Designing a minibinder against a CheX-like domain

The site on this chemotaxis phosphatase CheX-like domain-containing protein from Actinomycetes poses a problem of mixed chemistry. Nonpolar side chains lie close to acidic ones on its helices, and a strand runs alongside. A binder must cover the greasy surface without stranding polar groups away from water. All structures and outcomes here come from prediction, and none has been measured.

Target sequence: MTTTTDTPVDTVVRVEDVRALLDGVWESFLGAEEPLLTAALPAHLGGWTAAVSVTGTWRAQITIEVVDPLARLVTAHMLGRDEEPAVEDVRDALGELVNMVGGNIKSLHHGTAMLSLPWVGYGEDAPPPLLRETCRLDLTWRGLPLRVLVHVSASAAAADERRHSG

Starting binder: MEEKLRLYLNLEKEYEFFDGRLIPVYRIEIMVEDEEGNKASMVREFYSPDPDDEEQVERRIRMMIPLLINAFRRERR

The two are predicted to dock like this:
Amino acid sequence: MTTTTDTPVDTVVRVEDVRALLDGVWESFLGAEEPLLTAALPAHLGGWTAAVSVTGTWRAQITIEVVDPLARLVTAHMLGRDEEPAVEDVRDALGELVNMVGGNIKSLHHGTAMLSLPWVGYGEDAPPPLLRETCRLDLTWRGLPLRVLVHVSASAAAADERRHSG
Amino acid sequence: MEEKLRLYLNLEKEYEFFDGRLIPVYRIEIMVEDEEGNKASMVREFYSPDPDDEEQVERRIRMMIPLLINAFRRERR
Repeated sequence: MTTTTDTPVDTVVRVEDVRALLDGVWESFLGAEEPLLTAALPAHLGGWTAAVSVTGTWRAQITIEVVDPLARLVTAHMLGRDEEPAVEDVRDALGELVNMVGGNIKSLHHGTAMLSLPWVGYGEDAPPPLLRETCRLDLTWRGLPLRVLVHVSASAAAADERRHSG
Repeated sequence: MEEKLRLYLNLEKEYEFFDGRLIPVYRIEIMVEDEEGNKASMVREFYSPDPDDEEQVERRIRMMIPLLINAFRRERR
């Protein structure tokens, strides 16, 4: 037994690929003038959590944690408005943010998979899935912290394992 | 001030095979076009087993429109 069920999926969800996807989302929807920067962050950020699941031949959860001031700033930029956003708008914008990131990550992989509706909560951690963390990006935008996590598990379909057998 | 944009919206509910089952999938596509023929589009697909999720689809469209228009204006140059 030389092939493992978990290893092939880890090689296709690389931290630099997720970082490039995030940079693209920012450039397209939030502006390119101020970059995302790598930072050292505490284990618990507080604030908002947005998550989306991928289900199919490949299973994952994408999670974005973001402090409240940054969530409000991102929402204002996405809507193209300079007024303080309503909480409902923040929730919906974070849902769209995690959906864009999750959709881009899904598109990096072969196989049939679907995105769930996003989950968004304030003051709550997303439930940890029975999945392995394969990507963790601790970042700031305009000096405010966010974290992107990807947890992945091989699904019951064995598409990645066949590459080692053939 | 010659900003005239056309917005097109297509909303579909379809069923797709996943893991041996037919699962309902919503597909939202919006496209924006200016008078010079420049275009941009945005597509969202997600599954939902719950009839109440159609209200969520409406909220998604409301968020998608300003996102697409702002991105289109930013990149059309």

Initially, the binder's third strand pairs with target L115, while its helix reaches across target L117, E96, L79 and F29. Each design makes swaps in the baseline, the best binder so far, and is compared with it.

1. F46D underperforms in silico. In the baseline, F46 on the binder's third strand rests against target L117, and the variant cannot be placed reliably. A small, charged aspartate is probably a poor substitute for a ring covering a leucine.

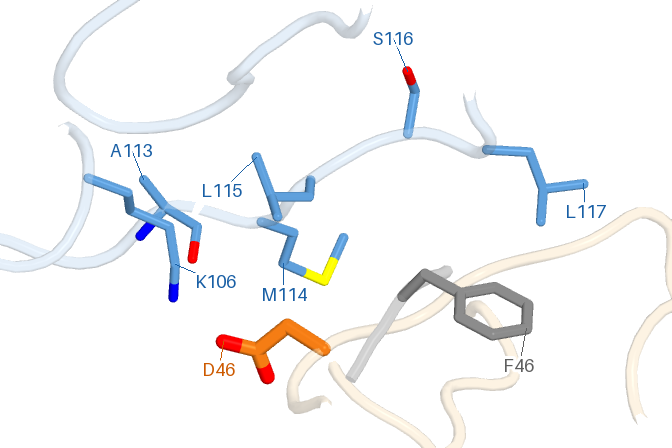
F46D, laid onto the earlier design's pose near target M114, L115 and L117, with the old side chain gray, the new one orange and target residues blue. Each close-up shows one of several predicted models, with close polar atoms joined by dashes; a bond that most other predictions lack is treated as absent in the text.

2. F18L+F46V+R60E is computed to be unfavorable. Binder F18 in the first strand covers target G56 and T112 through M114, F46 meets target L117, and helical R60 forms a salt bridge with target E96. The swaps shrink both rings and reverse the charge, leaving no dependable pose and no way to apportion blame.

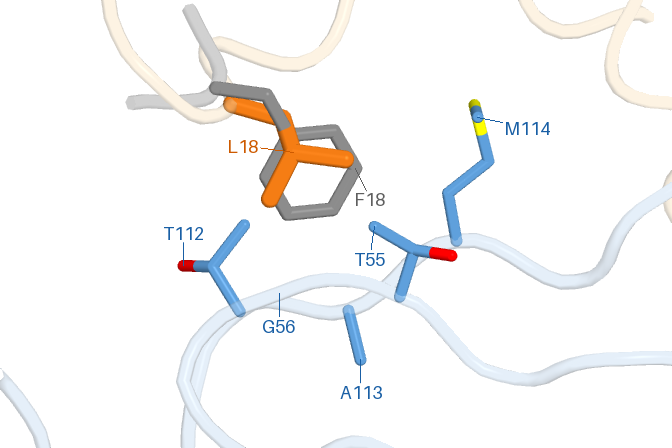
F18L near target G56, T112 and M114.

3. R74T is predicted to diminish binding. Near the end of the binder's helix, R74 donates a hydrogen bond to the backbone of target S28. Threonine may be too short to reach and is less suited to a helix, but the variant's placement is too uncertain to tell.

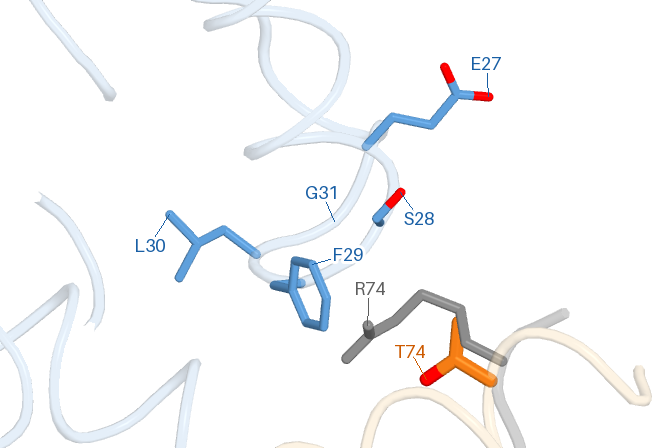
R74T near target S28, F29 and L30.

4. E75L makes no appreciable difference in silico. Neither side chain at this helical position keeps a lasting contact with the target, so the added nonpolar surface apparently goes unused. Binder I23 loses touch with target M114, and the baseline stays.

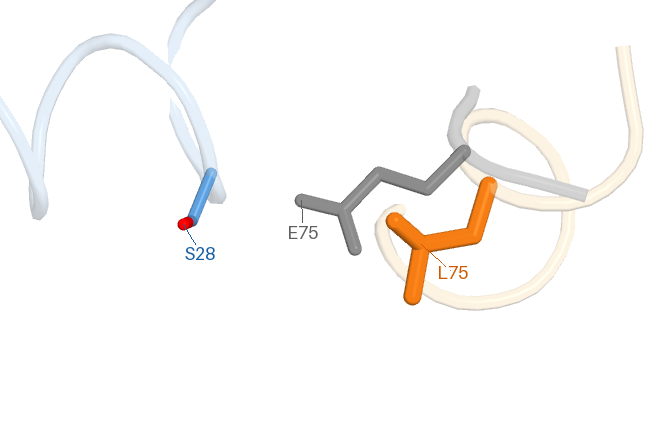
E75L with target S28.

5. With N70Y, the binder underperforms in silico. Helical N70 only grazes target H77, M78 and G80, and the tyrosine variant has no trustworthy pose. The ring may be too bulky for this edge of the site.

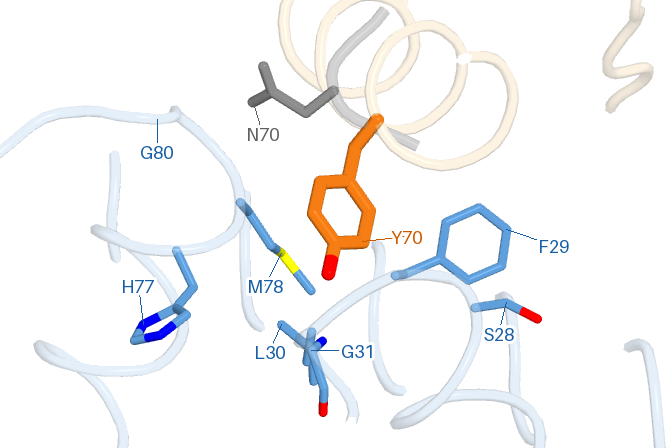
N70Y near target H77, M78 and G80.

6. P66R is predicted to boost binding and becomes the baseline. Arginine keeps the proline's contact with target L79 and adds a salt bridge to target D89, despite the like charge of target R81 nearby. Binder N70 now meets target L79, R60 meets N99, and R74 hydrogen-bonds to the H77 backbone, while I23 leaves M114. The gain may reflect both the new charge pair and the removal of a proline from the helix.

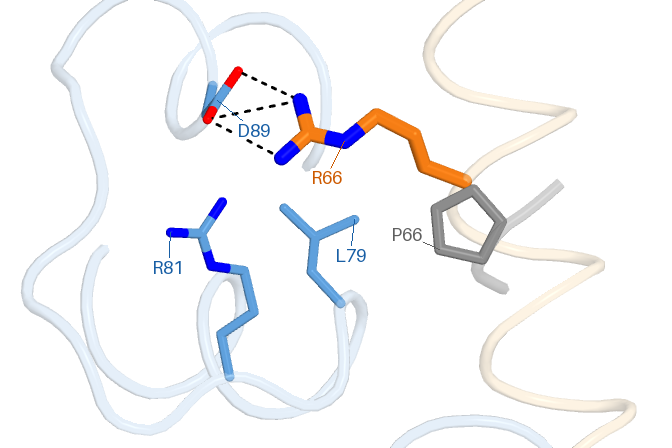
P66R with target L79, R81 and D89.

7. R44E leaves predicted binding about the same and is not kept. On the third strand, a salt bridge to target E96 gives way to neighboring like charges, and binder D53 loses target L117. A new hydrogen bond to target N99 may compensate, or the original bridge may contribute little.

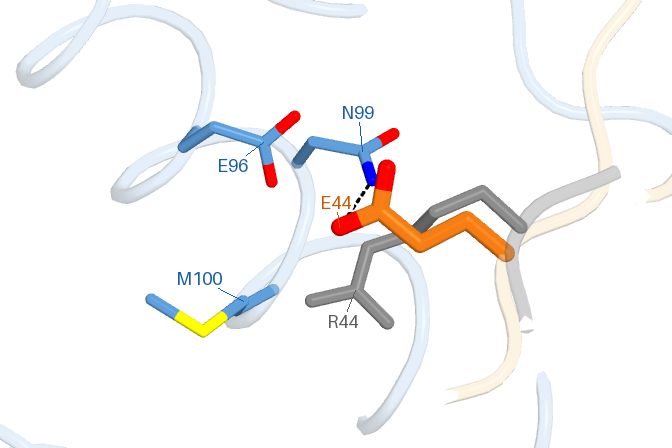
R44E with target E96, N99 and M100.

8. R59H is computed to be strongly unfavorable. From the binder's helix, R59 lies against target D92 and forms a salt bridge with it, whereas the variant has no reliable pose. Histidine is shorter and mostly uncharged, so it probably cannot sustain that pairing.

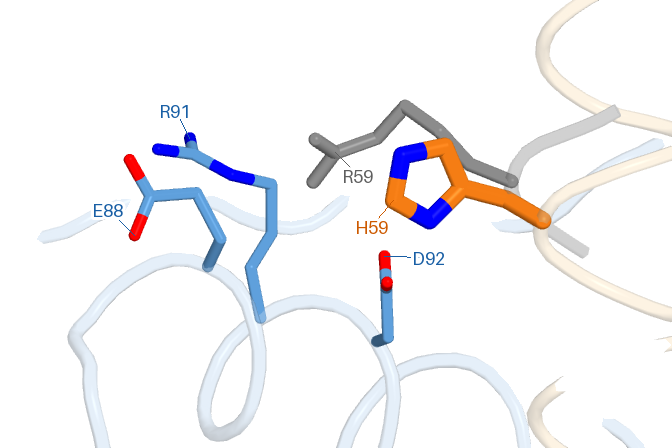
R59H near target E88, R91 and D92.

9. E45Q is computed to be roughly neutral, so the baseline stands. The third-strand glutamate lies against target M114, while glutamine just brushes target L115. Binder M63 loses target E96, and R74 loses its hydrogen bonds to the target's F29 and H77 backbone, with no evident cost.

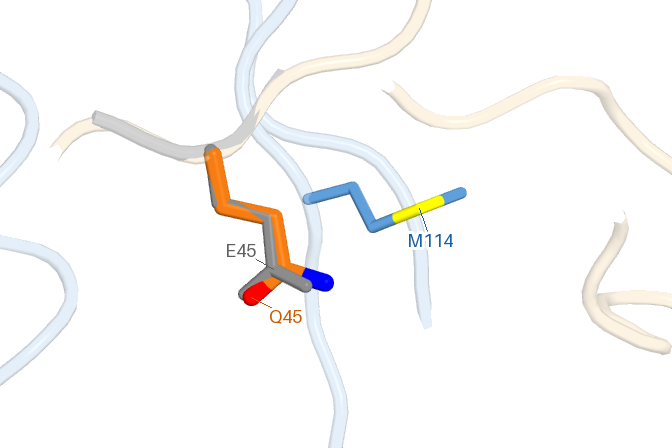
E45Q with target M114.

10. D19S+R44P+M63Q underperforms by a wide margin in silico. Binder D19, in a loop, has no persistent target contact, R44 pairs with target E96, and helical M63 spans target L79, D89, D92, A93 and E96. The variant cannot be positioned with confidence. Proline could disrupt the strand and glutamine could weaken nonpolar packing, but their effects are not separable.

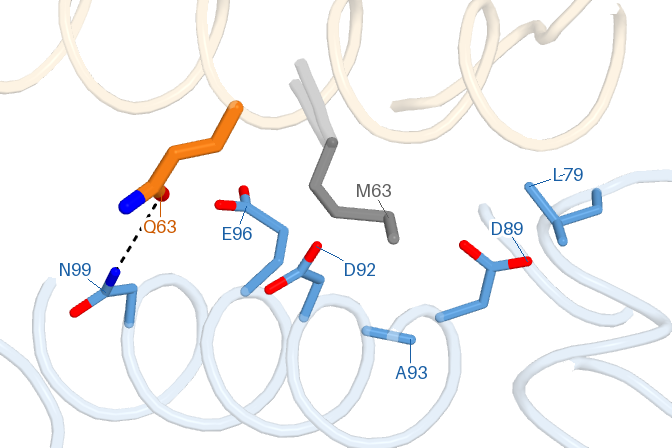
M63Q near target L79, D92, A93 and E96.

11. L67V outperforms the baseline in silico and replaces it. The smaller helical side chain retains target F29 and M78 but gives up M100. Elsewhere, binder R60 gains target P118 and M63 loses target E96. Valine may let the helix settle differently, though the contacts do not clearly explain the improvement.

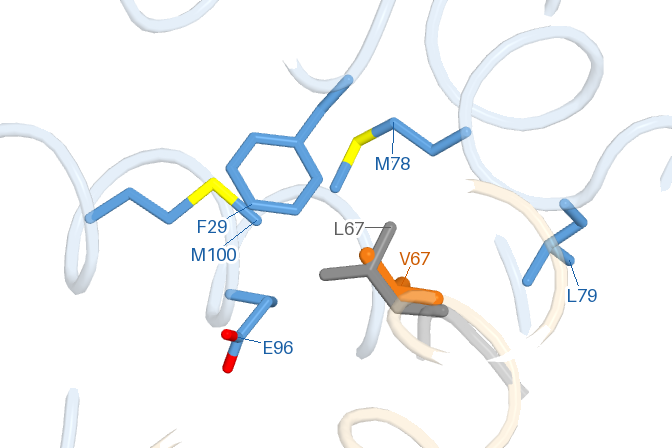
L67V with target F29, M78 and M100.

12. V25L+Y47A+S48I is computed to be favorable, and all three swaps are carried forward. On the second strand, L25 meets target M114 as valine did. On the third, A47 keeps M114 and the backbone pairing with target L115, but gives up the tyrosine's contacts with target T55 and S116 and its backbone bond to L117. In the following loop, I48 lies against L117, which serine scarcely reached. Binder E16 gains M114 and R60 gains L117, while D19 loses a salt bridge to the target's R59. Better nonpolar coverage is a plausible cause, but no single swap can be credited.

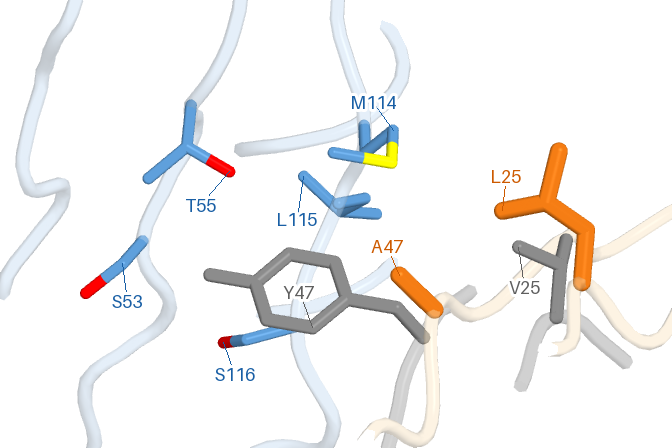
Y47A and V25L with target T55, M114, L115 and S116.

13. R60L is predicted to diminish binding. Arginine hydrogen-bonds to the backbone of target D92 and lies along L117 and P118, whereas leucine only skims target E96, N99 and L117. Binder Q56 gains a hydrogen bond to the P118 backbone and V57 reaches L117, but E16 loses M114. The position appears to benefit from arginine's length and polar tip.

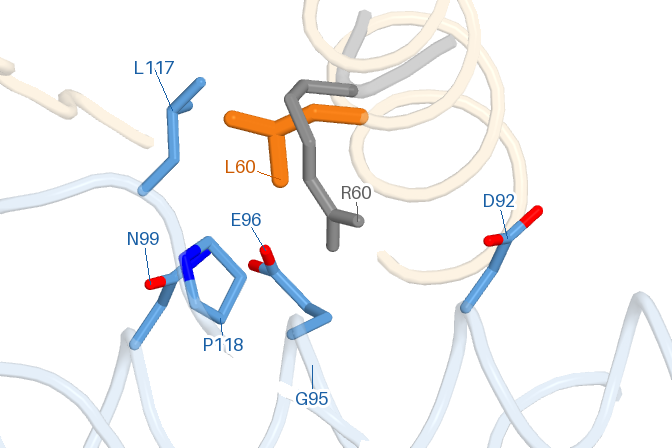
R60L with target D92, E96, L117 and P118.

14. For F18V+R21E+F46D, the computed result is strongly unfavorable. V18 hardly reaches target G56 and M114, which the ring covered, and D46 trades packing against target N99 and L117 for glancing contacts. Binder position 21 has no stable target contact either way. Binder I48 and D53 lose L117 and E16 loses M114, although P49 gains L117 and N70 gains G80. Losing either ring could account for the decline.

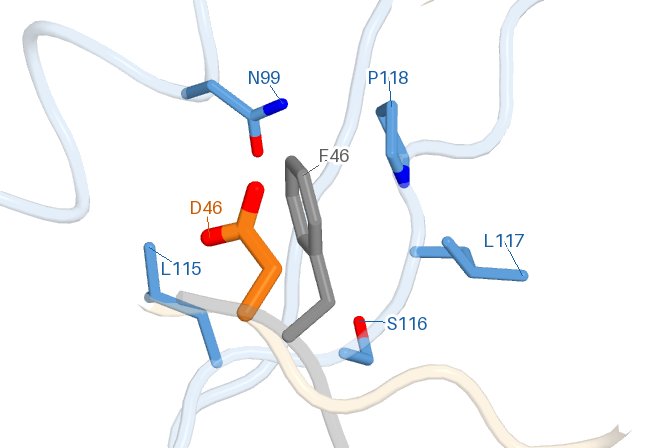
F46D, as part of the combined design, with target N99, L115 and L117.

15. F46D alone, now on the current baseline, underperforms sharply in silico. Aspartate merely grazes target N99, L115 and S116 and leaves L117. Binder D53 and E16 again lose their contacts, while P49 gains L117. This swap is thus sufficient for a large predicted loss, supporting the inference that position 46 needs nonpolar bulk.

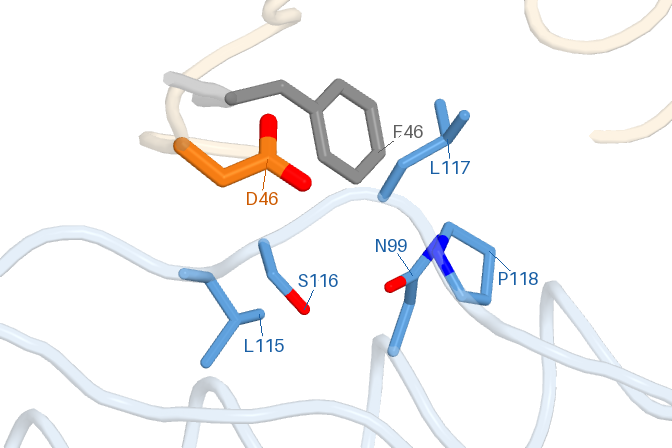
F46D alone, with target N99, L115, S116 and L117.

16. D53E has little effect on predicted binding and is not adopted. Both acids touch target L117 from the start of the binder's helix, so the extra length seems to add nothing. Binder L25 loses target M114 without apparent penalty.

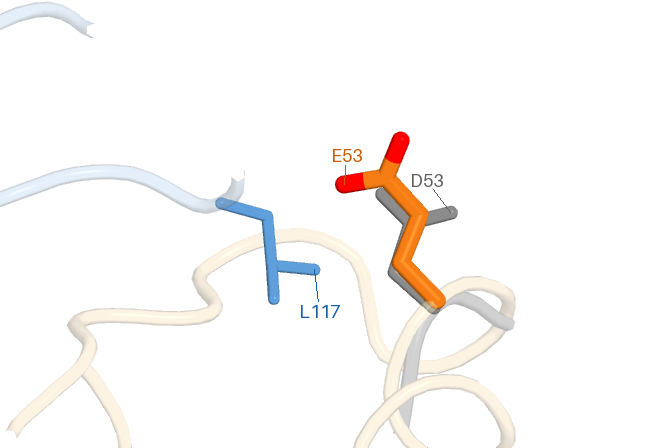
D53E with target L117.

The best design overall is design 12, carrying V25L+Y47A+S48I+P66R+L67V. It far outperforms the starting binder in silico, and its interface is predicted with confidence.

Final binder: MEEKLRLYLNLEKEYEFFDGRLIPLYRIEIMVEDEEGNKASMVREFAIPDPDDEEQVERRIRMMIRVLINAFRRERR

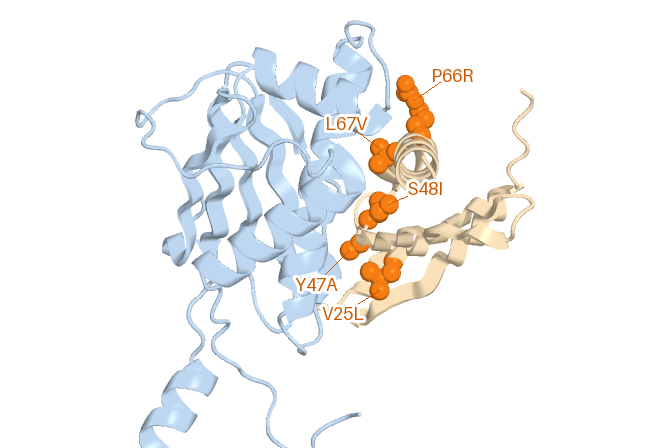
The final complex, with the target pale blue, the binder pale orange and side chains that differ from the start as orange spheres.

The predictions favor a binder that pairs its backbone with target L115 and covers the neighboring M114 and L117 with nonpolar side chains. Phenylalanine at binder position 46 has the clearest support. F18, L25, A47 and I48 also cover this region, though they are tested only in combinations.

Along the binder's helix, the predictions favor arginines at 59 and 66 facing target D92 and D89, and another at 60 reaching the D92 backbone. M63 covers target L79 and A93, and a compact valine at 67 suits target F29 and M78. Binder positions 44, 45, 53 and 75 tolerate the single swaps tried. The changes to avoid are an acid at 46, shorter replacements for arginine at 59 or 60 and, judging from the starting binder, tyrosine at 70 or threonine at 74.